# Minibinder mutations against shikimate kinase

The target is shikimate kinase from an unclassified Flavobacterium.

Target sequence: MKKLILIGYMGCGKTTISNELSKKLQIPVVDLDQFIEENQKMSVEKIFETKGELYFRKLEHQFFSELVHNEDRLIISTGGGTPCYYDNHLMLSQPNVVSIYLKASLETLFSRLQQNEKKQRPLVSHLDPDEAKEFIAKHLFERSFYFNQASNVIEVDGKSVDEIVNEINISLA

Starting binder: MSIEEVIEEIERLASILGGRKKAMRKEYEEIRDDPDLSPSERARQYFRLYDSLMDMLLRRLFGSD

The two are predicted to dock like this:
């Protein structure tokens, strides 16, 4: 195994889990969105605004392919949309790749959304909570085909970071 | 989602995201009016626009994960 790839919907905990895995496995982690942002010297949102979404998805595909196919042993934490574009989902099942779908329920994702809103007032504060849940439910449903292309699924609801990391370790054995 | 539902969601997302409404309408119109797209290619491009607008909404709602 050369690459351990974490996928999942935004709010599923990819960053936290990938960082803890990196410590336990002694494998460096690359966050794909951060990698793109450092290369472009602007945030993903700014890239969308100034260069467009097609441009971002092309960069995402190029950098994802580069990370998956280089000689390094890496943990790759993907963006929430990475598996859904180009043929990126096919890279989740290549030789020397183990991919993990961190599967969070709608309720868990929405609960985490509500926790974030209490800490900050988002630019979309006029969005009704039931409307937000509806948007997330529809979008999660549309993306689930791609997430289910991972070689492994780990349900994260009600589990601690340590429990999830232990389950991932067992799945690698 | 049907293509009609996707177009409705694009309009809803454009309204919620506010400051990008004109740019999003331009992107939608470019997809609608492209003579080189087959109906199935056009539908895929509408879904791609919807999905990317959802990414932007999620980044504003969750921040960086």
């Amino acid at each position: 195994m050369k690459k351990l790839i974490l996928i999942g919907y935004m709010g599923c905990g990819k960053t936290t889990i990938s960082n803890e895995l990196s410590k336990k496995l002694q494998i460096p982690v690359v966050d794909l969105d951060q990698f793109i942002e450092e290369n472009q010297k602007m945030s993903v949102e700014k890239i969308f605004e100034t260069k467009g979404e097609l441009y971002f998805r092309k960069l995402e595909h190029q950098f994802f392919s580069e990370l998956v196919h280089n000689e390094d042993r890496l943990i790759i934490s993907t963006g929430g949309g990475t598996p859904c574009y180009y043929d990126n989902h096919l890279m989740l099942s290549q030789p020397n790749v183990v991919s993990i779908y961190l599967k969070a329920s709608l309720e868990t994702l929405f609960s985490r959304l509500q926790q974030n809103e209490k800490k900050q007032r988002p630019l979309v504060s006029h969005l009704d909570p039931d409307e937000a849940k509806e948007f997330i439910a529809k979008h999660l449903f549309e993306r689930s085909f791609y997430f289910n292309q991972a070689s492994n699924v780990i349900e994260v609801d009600g589990k601690s970071v340590d429990e999830i990391v232990n389950e991932i370790n067992i799945s690698l054995a | 989602m049907s293509i009609e539902e996707v177009i409705e969601e694009i309009e809803r997302l454009a309204s919620i995201l506010g400051g990008r409404k004109k740019a999003m309408r331009k992107e939608y119109e470019e997809i609608r009016d492209d003579p080189d797209l087959s109906p199935s290619e056009r539908a895929r491009q509408y879904f791609r626009l919807y999905d990317s607008l959802m990414d932007m909404l999620l980044r504003r709602l969750f921040g960086s994960d």

All structures and binding outcomes here come from computer prediction, and none is measured.

1. What do Y50N, D51K and R59N in the binder's third helix do? Predicted binding is far weaker. In the starting design, Y50 rests on target H139, while D51 and R59 form salt bridges with target R143 and D33. The variant cannot be placed reliably, so lost charge pairing is only a plausible explanation.

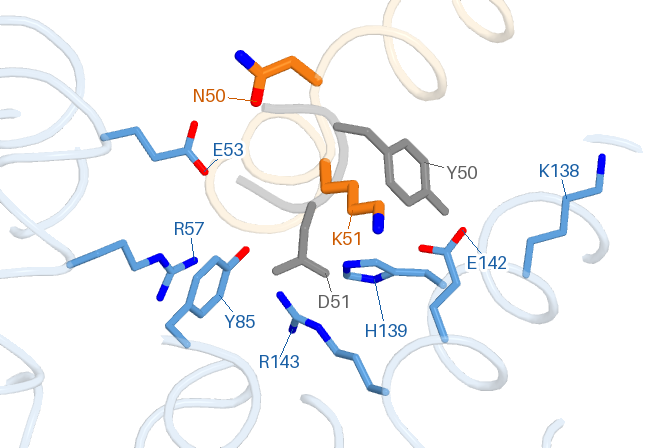
D51K and Y50N near target Y85, H139 and R143, with old side chains gray, new ones orange and target residues blue. In every panel, a dashed line is a polar contact in that particular model; the text goes by what most predictions agree on, which may be fewer bonds.

2. How do R48M, Y50R and L58A, in the same helix, fare? This variant is predicted to bind much more tightly and becomes the parent. M48 extends its contact from target Y85 to L54 and Y86, a patch that probably suits a nonpolar chain. R50 trades target H139 for a salt bridge with E142, while A58 only grazes target Y9 and M10, where leucine packed. No mutation can be credited alone.

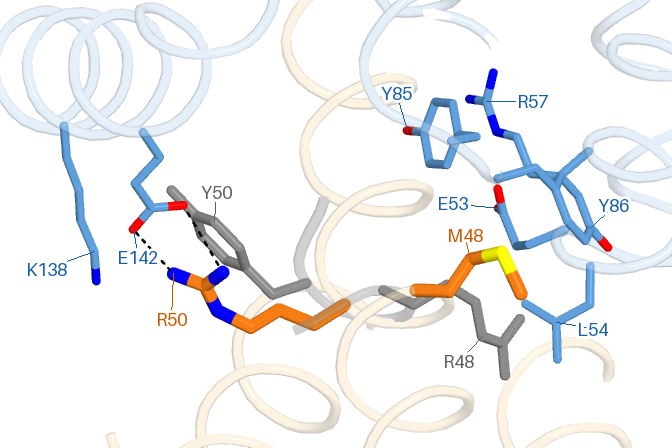
R48M and Y50R with target L54, Y85, Y86 and E142.

3. What about K26R in helix 2 with R60K in helix 3? The pair is expected to help and is carried forward. R26 hydrogen-bonds to the backbone of target K51, where lysine had no stable partner. K60 keeps the salt bridge to target E45 but gives up packing on L123 and V124. The new bond may outweigh that loss.

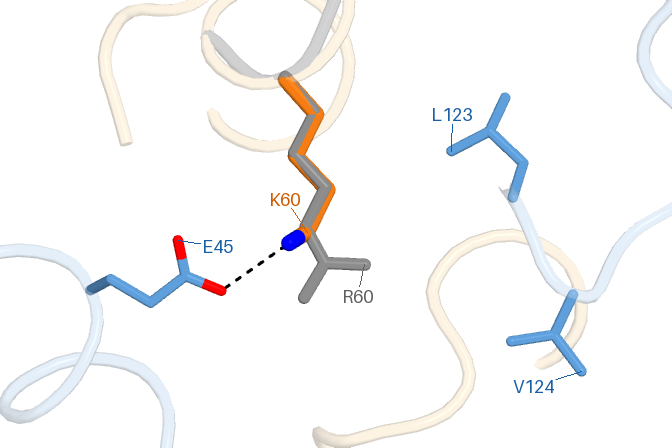
R60K with target E45, L123 and V124.

4. How do M54N and L61I in helix 3 compare with the parent? The variant is predicted to bind more weakly. N54 still meets target F135 and H139, but with a polar group. I61 keeps target L127 and F135 while losing L113, A132 and I136, suggesting that leucine's shape fills this hydrophobic pocket better.

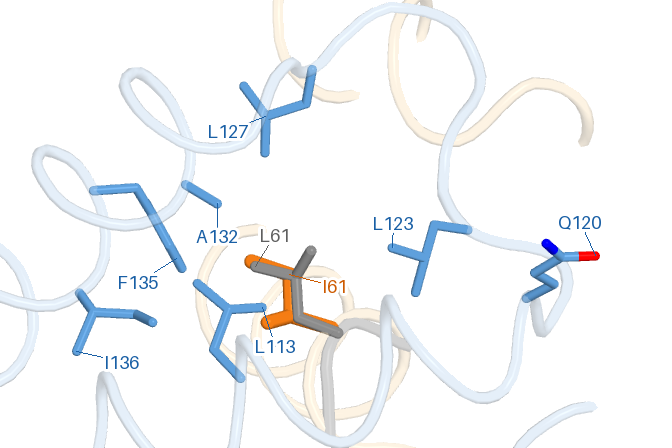
L61I with target L113, L127, A132, F135 and I136.

5. What follows from I16V in helix 1 with L53R and L57M in helix 3? Together they are expected to hurt. Binder position 16 still just brushes target V124, R53 gains a salt bridge with target E53, and M57 adds target V124 to L127 and F135. Binder S52 loses its hydrogen bond to target E53, so the arginine may be competing with it.

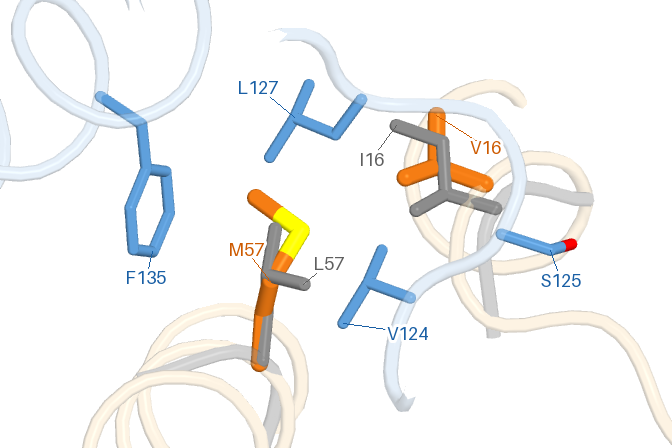
L57M and I16V with target V124, L127 and F135.

6. What does S52R in helix 3 do alone? Predicted binding becomes much weaker. The serine hydrogen-bonds to target E53 and R57, and through its backbone to Y85. Arginine merely lies against E53, and binder E27 also loses contacts nearby. A long, positive chain probably fits poorly in this close polar spot beside target R57.

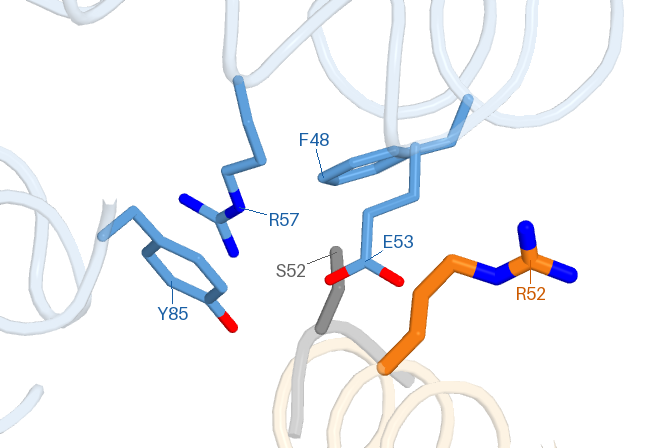
S52R with target E53, R57 and Y85.

7. And F62L, at the end of helix 3? Predicted binding is about the same, so the parent stays. Leucine keeps the phenylalanine's contacts with target M10, L109, R112, L113 and I136, and trades G11 for Y9. This pocket appears to accept hydrophobic bulk without needing a ring.

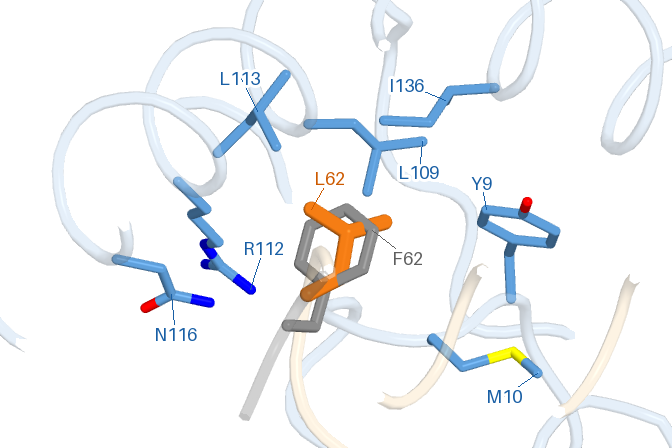
F62L with target Y9, M10, L109, L113 and I136.

8. How do I16M, I31Y and M54E, one in each helix, fare? The variant is predicted to bind far more weakly. M16 remains peripheral, and Y31 meets target L54 as isoleucine did. E54 puts a negative charge against target F135 and near E142, while binder D51 loses its bonds to target Y85, H139 and R143. Repulsion is a likely contributor, though it is not isolated.

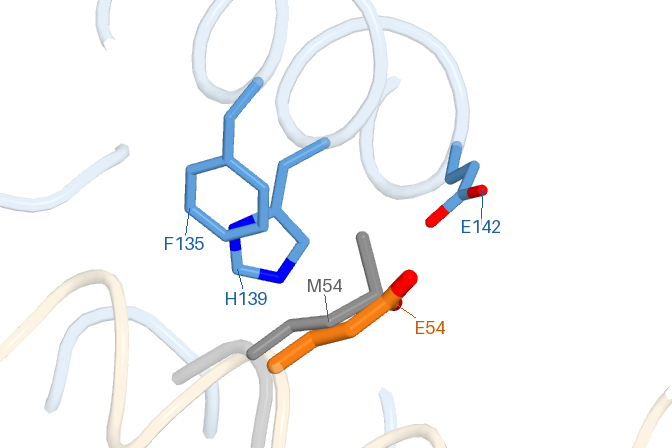
M54E with target F135, H139 and E142.

9. What does D65E do at the binder's C-terminus? It is expected to make little difference. The aspartate lies near the like charge of target E45, and the glutamate finds no lasting partner. Neither seems to add much here.

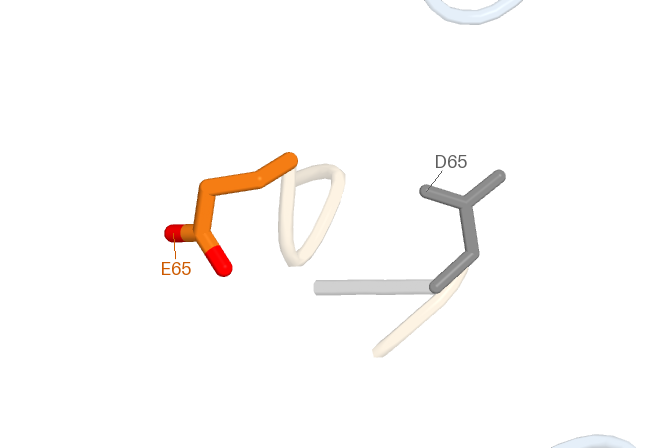
D65E, with the old binder overlaid on the new pose and no target residue near enough to draw.

10. What happens with L57W in helix 3? Predicted binding is weaker. Tryptophan adds target V124 to the leucine's partners, L127 and F135, but binder L61 loses touch with L127. The large ring may displace its neighbor, and like M57 earlier, it touches more without improving the design.

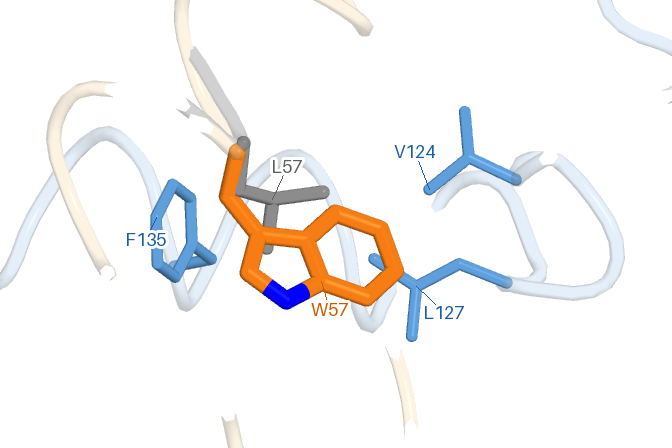
L57W with target V124, L127 and F135.

11. How does M56S in helix 3 fare? The variant is predicted to bind more tightly and becomes the parent. Serine exchanges methionine's packing on target F48 for a hydrogen bond to E53, and binder R20 and R26 gain contacts with target E49 and T50. A small polar group may let this region settle closer, even though binder D51 loses side-chain bonds.

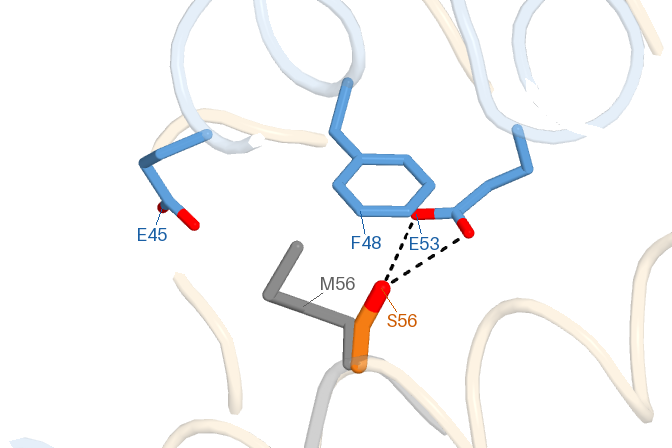
M56S with target E45, F48 and E53.

12. What about L17I, R26W and F62Y, one per helix? This combination is inferior by the score. I17 hardly reaches target L123, and W26 forfeits the arginine's hydrogen bonds to the backbone of target T50 and K51. Y62 stays in its pocket and bonds to the backbone of target L109. Losing R26 may be the main cost, though burying a hydroxyl could also matter.

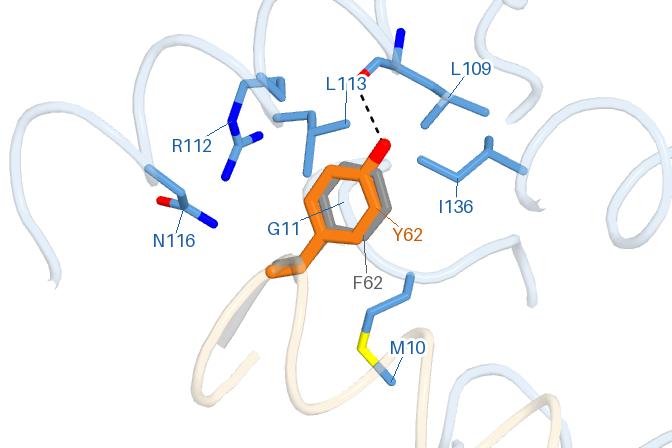
F62Y with target M10, L109, R112, L113 and I136.

13. What do Q45E and F62L in helix 3 do together? Predicted binding holds roughly level, and the parent stays. Binder position 45 only skims target L54 with either side chain. L62 again keeps most of the phenylalanine's partners, which supports a tolerance for either hydrophobic residue.

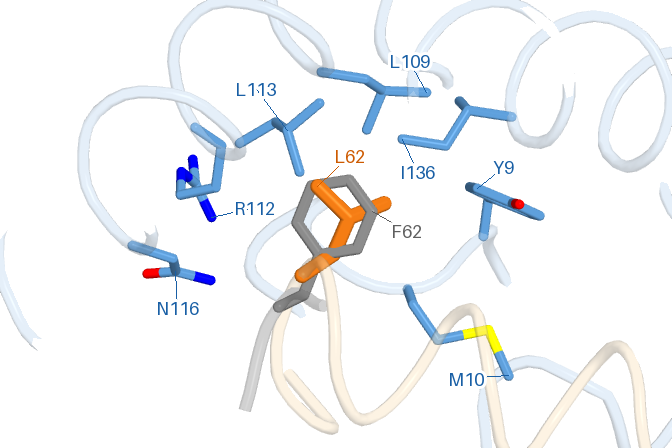
F62L with target Y9, M10, L109, L113 and I136.

14. How do E9D and L17V in helix 1 fare with D51E in helix 3? No clear change in binding is predicted, so they are not kept. The shorter D9 loses the salt bridge to target K138, and position 17 remains without a steady partner. The longer E51 reaches target Y85, H139 and R143 with its side chain, so gain and loss may cancel.

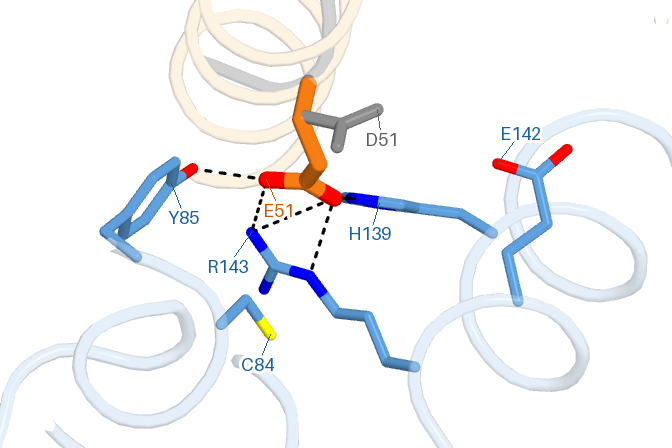
D51E with target Y85, H139 and R143.

15. What comes of A23T in helix 2 with A58D in helix 3? The variant is predicted to bind about as well as the parent, which stays. Both alanines make only glancing contact. T23 bonds to the backbone of target F48, and D58 bonds to target Y9 and H139 and pairs with R143. The cost of shedding water from these polar groups may offset their new bonds.

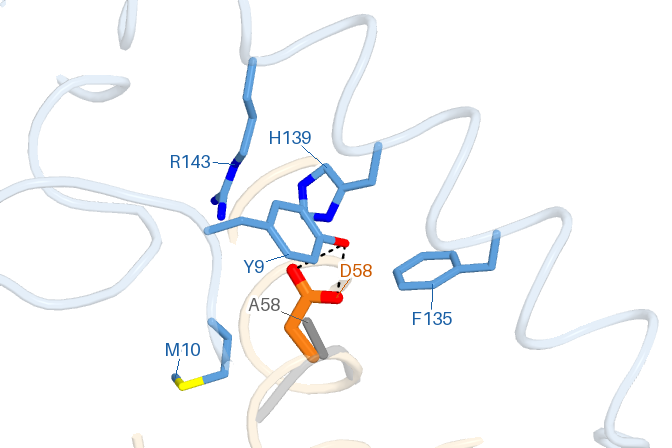
A58D with target Y9, M10, H139 and R143.

16. What about M54A in helix 3 with D65N in the tail? Predicted binding barely moves, and neither is kept. A54 still touches target F135 and H139, so methionine's length seems dispensable. N65 loses the salt bridge to target K14 that aspartate makes in this parent, suggesting that the tail contributes little.

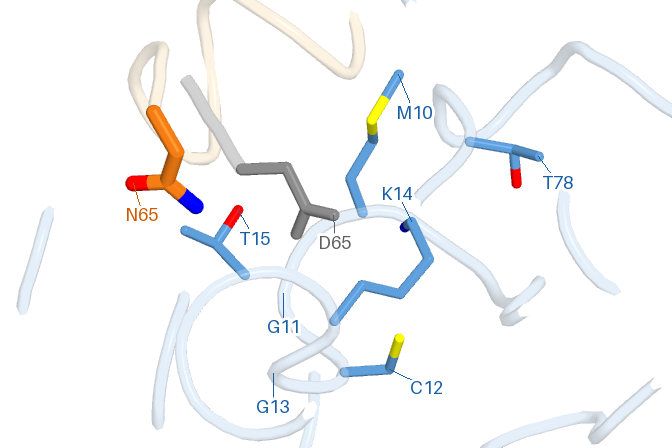
D65N with target G11, K14 and T15.

The best design is variant 11, which carries K26R, R48M, Y50R, M56S, L58A and R60K and is predicted to bind far more tightly than the starting binder.

Final binder: MSIEEVIEEIERLASILGGRKKAMRREYEEIRDDPDLSPSERARQYFMLRDSLMDSLARKLFGSD

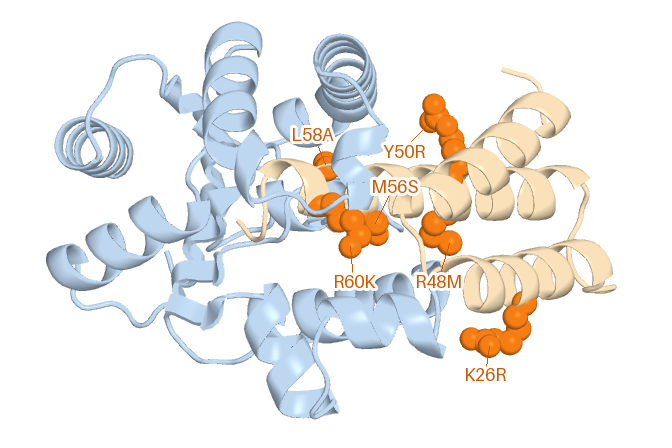
The final complex, with the target pale blue, the binder pale orange and side chains that differ from the start as orange spheres.

The predictions favor a binder whose third helix carries most of the interface. They prefer leucine at binder positions 57 and 61, against target L127 and F135, and phenylalanine or leucine at 62, beside target L109, L113 and I136. Methionine or alanine suits 54, and the best design has methionine at 48 and alanine at 58.

On the polar side, they favor serines at binder positions 52 and 56 facing target E53, and arginine at 26 reaching the backbone of target T50 and K51. The best design also has an acid at 51 near target R143, and pairs binder R50, D55, R59 and K60 with target E142, R57, D33 and E45, respectively.

The clearest things to avoid are arginine at binder position 52 and tryptophan at 57. Lysine at 51, polar or acidic residues at 54, isoleucine at 61 and tryptophan at 26 are also suspect, though each appears only alongside other mutations.